The target was the antitoxin VbhA domain-containing protein from Mesorhizobium, possibly represented here by a single domain. Its binding site was largely helical, with exposed hydrophobic side chains bordered by charged residues and a short loop.

The target sequence was: MRALIGAHEATYVGLHRVVHQAGSSSHERKRADRIEQEALLAICSYPAISRGDRRAKADYLLTAEARGELDLEEHMQAILHSMKR

The starting design was a 94-residue minibinder: MKEDLERILDFLRQGDLDAAEDAVEEFAEKVAGTRAGLRIALEIYKKLMYLLENGITSEEAIERAEREIEEFYNRVMSGSYREPDPLREYKENR

Predicted structure:
Amino acid sequence: MRALIGAHEATYVGLHRVVHQAGSSSHERKRADRIEQEALLAICSYPAISRGDRRAKADYLLTAEARGELDLEEHMQAILHSMKR
Amino acid sequence: MKEDLERILDFLRQGDLDAAEDAVEEFAEKVAGTRAGLRIALEIYKKLMYLLENGITSEEAIERAEREIEEFYNRVMSGSYREPDPLREYKENR
């Protein structure tokens, strides 16, 4: 769980940099966005088994939701599925 | 909502950790498909898994978790749950 969170944090920082960088291309922004979305989906889909992993997953996803990052239906469904046994 | 939360907390007070986890999963199924429900389910998971992970069963800790969950519920239902996002403009326009 911690490795997935760290990976998404890095992709979020990378997207922020590309979006605010003067002269970045549409292709560069779309690539960074896709990478960030995929890393967030990996967290949403991760079958957290231990109580520590479930807590860490929930805590991180609340941060993402507060920013409005969890507005894709695919992410919402992955979260709900992973909460079922 | 409050009935579901009390059921979960009652299992925690009894020390029935497996039943508490089952009750959280049942709540998540009830709220499937809504953003408000998803937020509440995540907050419940965050608070209760913290207690379960650390073996915390004191009445004071359970009551604090209940208050924090109820306060979060009220924020979500009033629409005041938001954090700054430097990427918001980009994401709204992608």

All structures and changes in binding described here were predicted, and none was measured. Each step made substitutions in the best binder so far, called the template, and was compared with it. Residues belong to the binder unless marked as the target's.

The first step was E83->N/R88->S. Loop residue E83 shared a backbone hydrogen bond with target A66, while R88, in helix 5, had no steady partner. Predicted binding was unchanged. N83 kept the bond, which requires no particular side chain, and S88 only grazed target R67.

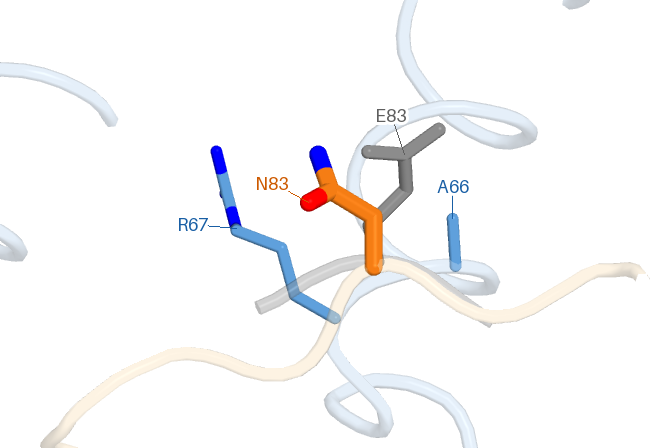
E83->N beside target A66 and R67, with the old side chain gray, the new one orange and target residues blue. Throughout, dashed lines are the polar contacts of just the one model drawn; the text goes by what most predictions agree on, which may be fewer bonds.

E83->V placed a hydrophobic residue at the same contact with target A66. Predicted affinity stayed about level, and the starting design remained the template. Valine preserved the backbone bond and added packing against target R67, apparently to little effect.

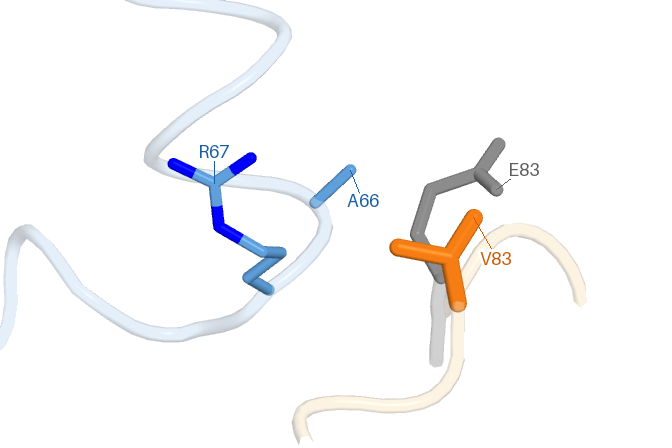
E83->V beside target A66 and R67.

A32->G/P86->G altered two loop residues that rested on target L80 and H16, respectively. Predicted binding was improved, and both substitutions were kept. The glycines made little contact themselves, but L87 gained a backbone hydrogen bond with target R67 and packing on target E69. A more flexible loop may have let helix 5 settle differently, although neither glycine was tested alone.

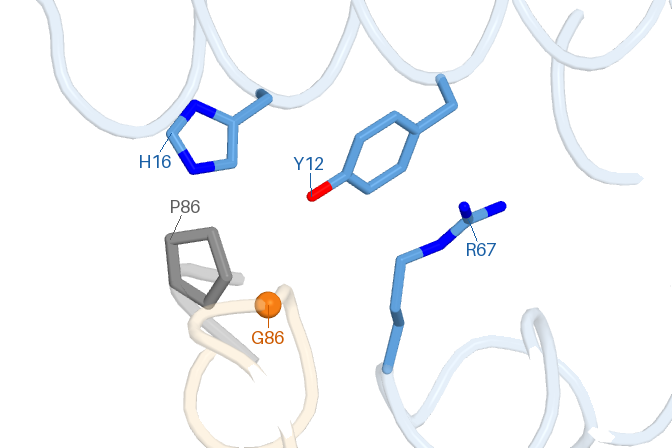
P86->G with target Y12, H16 and R67.

In helix 3, L52->D replaced a leucine whose backbone hydrogen-bonded to target R51. Predicted affinity fell sharply, even though the aspartate formed a salt bridge with that arginine. The ion pair may not have repaid the cost of desolvating aspartate and placing it in a helix.

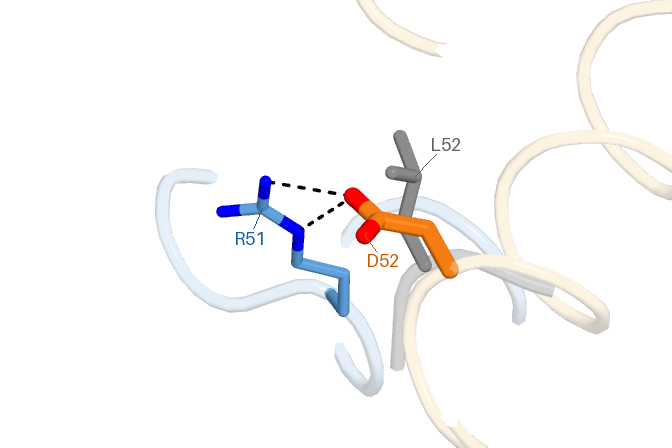
L52->D beside target R51.

L42->W enlarged a helix 3 residue seated against target A58, L61 and L62. It was predicted to destabilize the complex severely. No reliable binding pose emerged, so the cause could only be inferred: the indole was probably too large for this hydrophobic site.

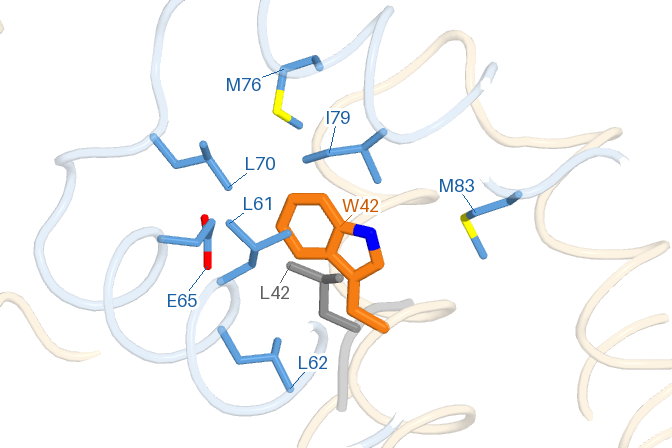
L42->W among target L61, L62, M76, I79 and M83.

R35->Y/R39->Y exchanged two helix 3 arginines, both salt-bridged to target E65. Predicted binding was essentially unchanged, and the pair was not retained. Y35 hydrogen-bonded to the backbone of target D71 and lay against target M76, while Y39 hydrogen-bonded to target E65. These contacts plausibly offset the lost salt bridges.

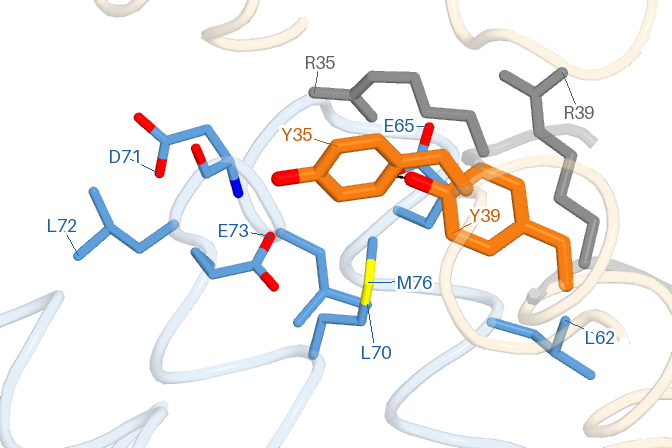
R35->Y/R39->Y with target L62, E65, D71 and M76.

The next step combined G32->I/L52->W/D85->Y/R88->L. In the template, G32 grazed target M76 and L80, L52 bonded to target R51, D85 had no steady contact, and R88 engaged target E65, R67 and G68. Predicted binding was greatly reduced. I32 and W52 packed on their predecessors' partners and Y85 remained free, but L88 lacked the hydrogen bond to target E65, and L38 lost contact with target I79. Added bulk may have shifted the interface, though no single substitution could be blamed.

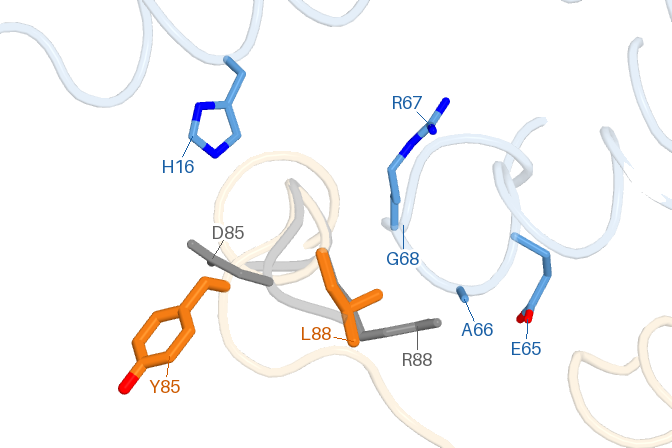
D85->Y/R88->L with target H16, E65, A66, R67 and G68.

At the C-terminus, R94->H replaced an arginine that bridged target D33 and D71. This was predicted to impair binding. Histidine found no steady partner, probably because it was too short and too weakly charged to hold the two carboxylates.

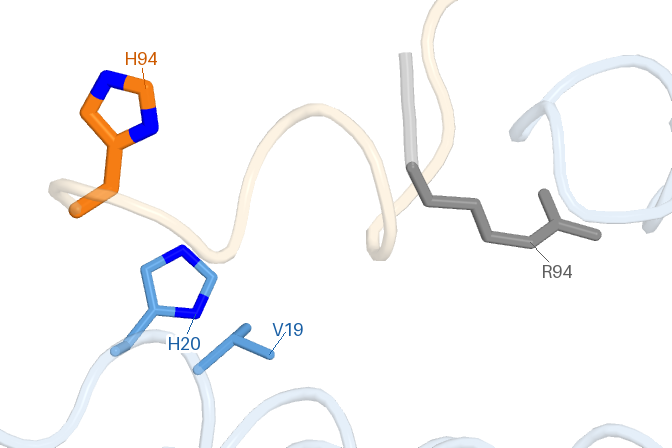
R94->H with target V19 and H20, the old binder superimposed on the new pose.

S78->A changed a helix 4 residue with no persistent target contact. Predicted affinity rose, and the alanine was carried forward. It made no steady contact either, but nearby Y81 and E83 regained hydrogen bonds to the backbone of target L62 and A66, respectively. The effect was presumably indirect, perhaps reflecting alanine's preference for helices.

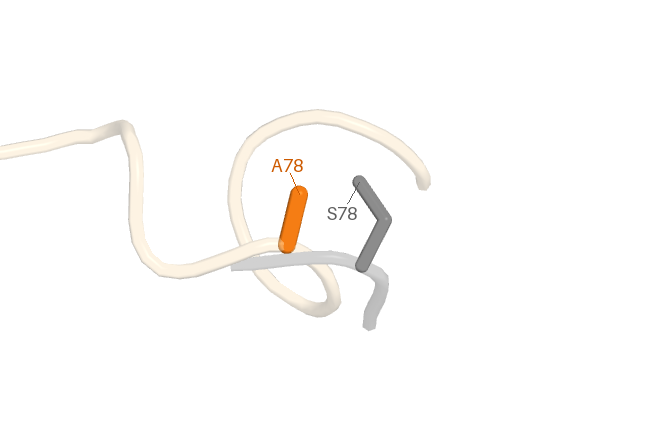
S78->A, with no target residue near enough to be drawn.

A28->G/K46->E involved a helix 2 alanine lying on target M83 and a helix 3 lysine that paired with target D59 and touched target L62. The predicted loss of affinity was large. G28 gave up the methionine contact, and E46, although salt-bridged to target R55, sat close to the like charge of target D59. Repulsion and lost packing could both have contributed.

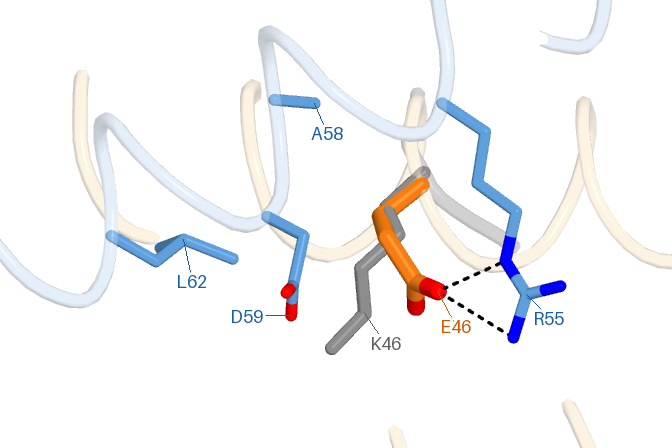
K46->E with target R55, A58, D59 and L62.

V24->I/R39->A/Y45->L/D85->S followed. V24 had brushed target M83, R39 had paired with target E65, Y45 had rested on target R54 and M83, and the D85 backbone had bonded to target H16. The combination was predicted to stabilize the complex and became the template. I24 and A39 made little or no contact, L45 packed against target A58, and S85 hydrogen-bonded to target E69 and the backbone of target R67. A closer fit at positions 45 and 85 was plausible, but this step did not separate the four effects.

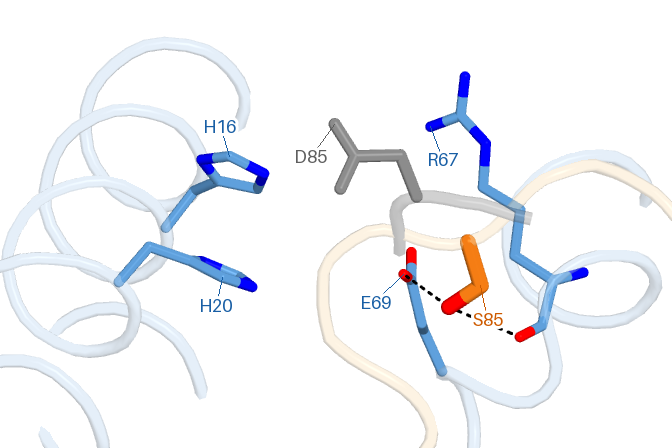
D85->S with target H16, H20, R67 and E69.

R35->N/K46->H replaced the basic residues salt-bridged to target E65 and D59, respectively. Predicted affinity hardly moved, so the template stood. N35 hydrogen-bonded to target E65 and H46 lay against target D59, suggesting that neutral polar contacts could stand in for these ion pairs.

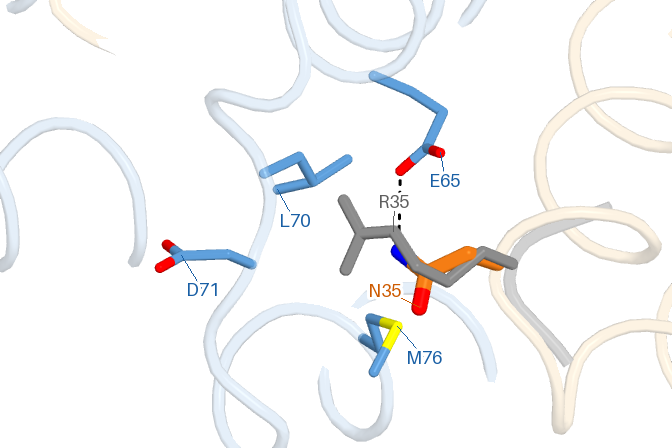
R35->N with target E65, L70, D71 and M76.

D18->E/R88->S changed a helix 2 aspartate paired with target R85 and an arginine bonded to the backbone of target A66 and R67. The pair was predicted to improve binding and was adopted. E18 had no steady contact, S88 packed against target G68, and R82 gained a salt bridge to target E65. Several other salt bridges were lost, so the contacts did not clearly explain the gain. The same serine had brought no benefit alongside N83 in the first step.

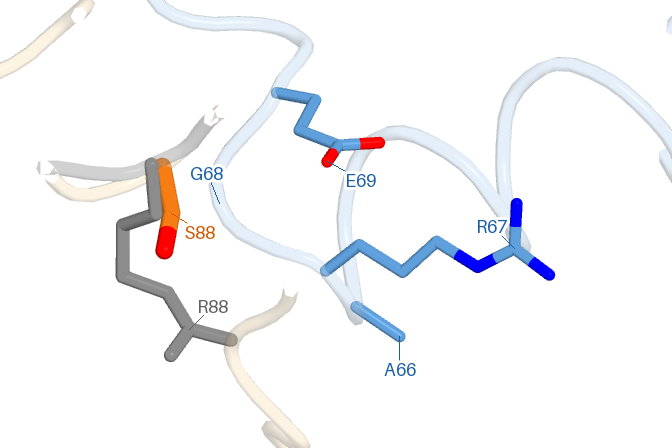
R88->S with target A66, R67, G68 and E69.

In D22->Y/R35->L/K46->Y/S88->W, the first three positions had formed salt bridges with target R85, E65 and D59, and S88 had touched target G68. Predicted binding was drastically reduced, and the binder could not be placed with confidence. Removing three ion pairs while adding bulky groups may have been more than the interface could absorb.

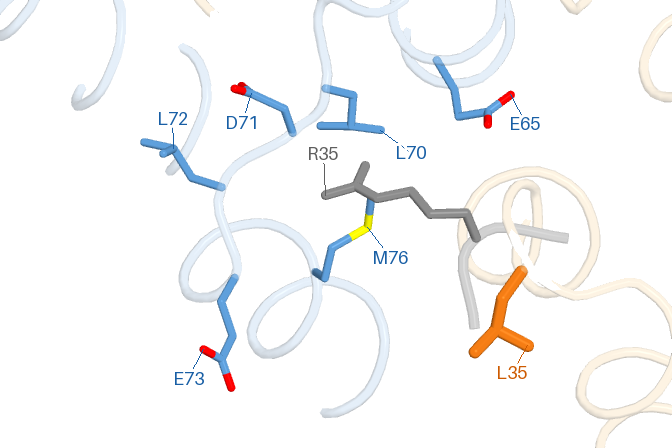
R35->L with target E65, L70, D71 and M76.

L42->I moved the branch point of the side chain lying against target A58, L61 and L62. Predicted affinity fell steeply. Isoleucine reached target I79 but lost target L61, and L45 no longer touched target A58. Together with the tryptophan result, this suggested that the site required leucine's shape as well as its hydrophobicity.

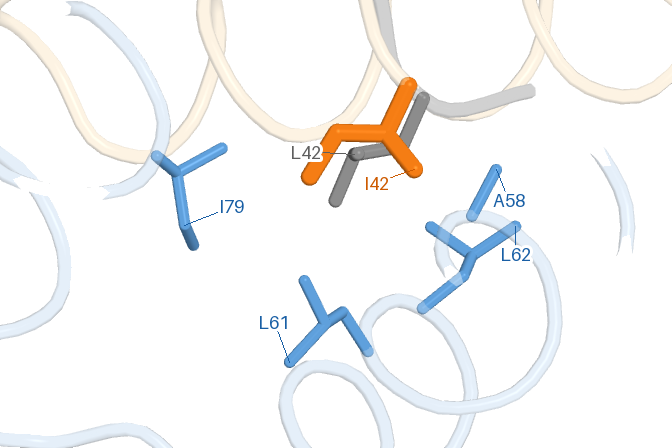
L42->I among target A58, L61, L62 and I79.

S85->D restored the original aspartate where serine had hydrogen-bonded to target R67 and E69. The reversion was predicted to impair binding. D85 bonded to target Y12 and formed a salt bridge with target R67, but lacked both of serine's bonds. This single substitution supported a role for S85 in the earlier gain, probably through its hold on the target loop.

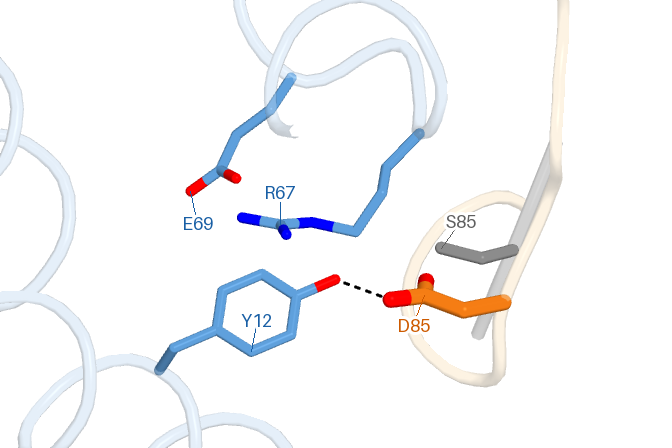
S85->D with target Y12, R67 and E69.

K46->E/G86->T altered the lysine paired with target D59 and a glycine that lightly touched target H20 and E69. The complex was predicted to be strongly destabilized. T86 hydrogen-bonded to target H16, while E46 again paired with target R55 close to target D59. Two large losses sharing E46 pointed to charge repulsion, although that substitution was never made alone.

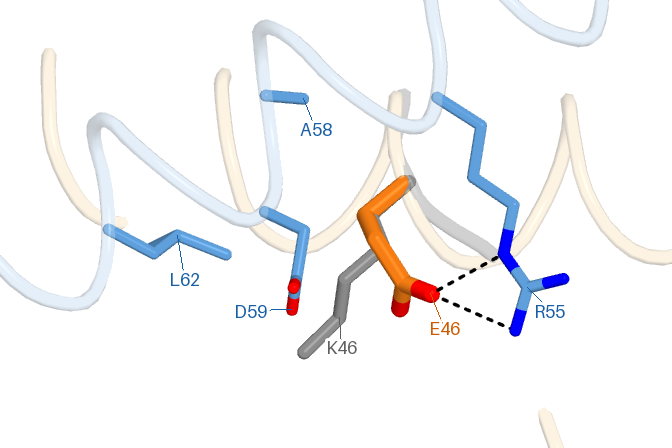
K46->E beside target R55, A58, D59 and L62.

D4->E/L45->Q/S85->D/Y90->W spanned the binder. D4, in helix 1, had no steady contact, L45 touched target A58, S85 held target R67 and E69, and Y90 lay on target V19 and D33. Predicted binding was reduced. E4 stayed free, Q45 additionally reached target M83, and W90 added target L15 and R29. D85 again lacked serine's hydrogen bonds and might have accounted for the decline, leaving the other effects unresolved.

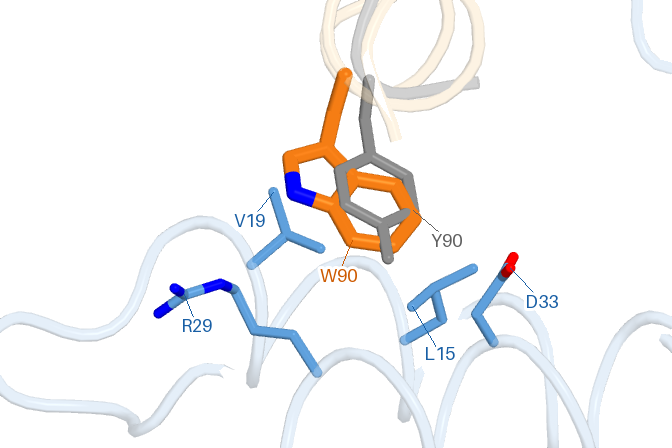
Y90->W with target L15, V19, R29 and D33.

The best design carried D18->E/V24->I/A32->G/R39->A/Y45->L/S78->A/D85->S/P86->G/R88->S. Its interface was modelled with confidence, and its predicted binding was greatly improved over the start.

Its sequence was: MKEDLERILDFLRQGDLEAAEDAIEEFAEKVGGTRAGLAIALEILKKLMYLLENGITSEEAIERAEREIEEFYNRVMAGSYREPSGLSEYKENR

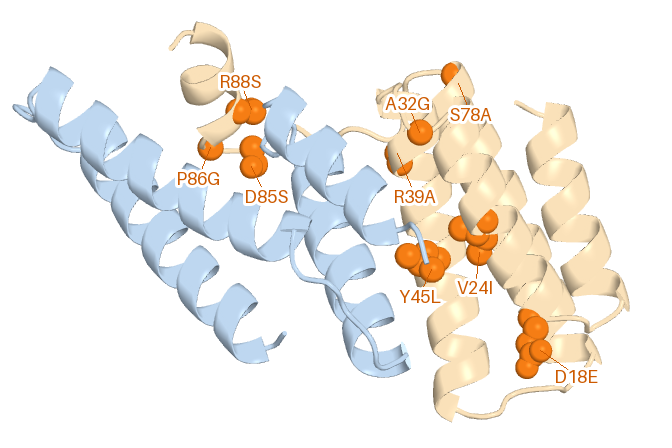
The final complex, with the target pale blue, the binder pale orange and side chains that differ from the start as orange spheres.

Overall, the predictions favored a binder whose helix 3 covered the target's hydrophobic patch, with L42 against target A58, L61 and L62, flanked by L38 and L45. Around this core, they favored lysine at position 46 opposite target D59, with histidine apparently tolerated, and accepted arginine, tyrosine or asparagine as a hydrogen-bond donor at position 35. In the second contact region, where L87 and Y90 lay against target V19, they preferred serine at position 85 for the target loop and arginine at 94 for target D33 and D71. Alanine at 78 and the glycine pair at 32 and 86 were also favored. The predictions argued against a larger or β-branched residue at 42, aspartate at 52 or 85 and, less directly, glutamate at 46 or the replacement of several salt bridges at once with bulky uncharged groups.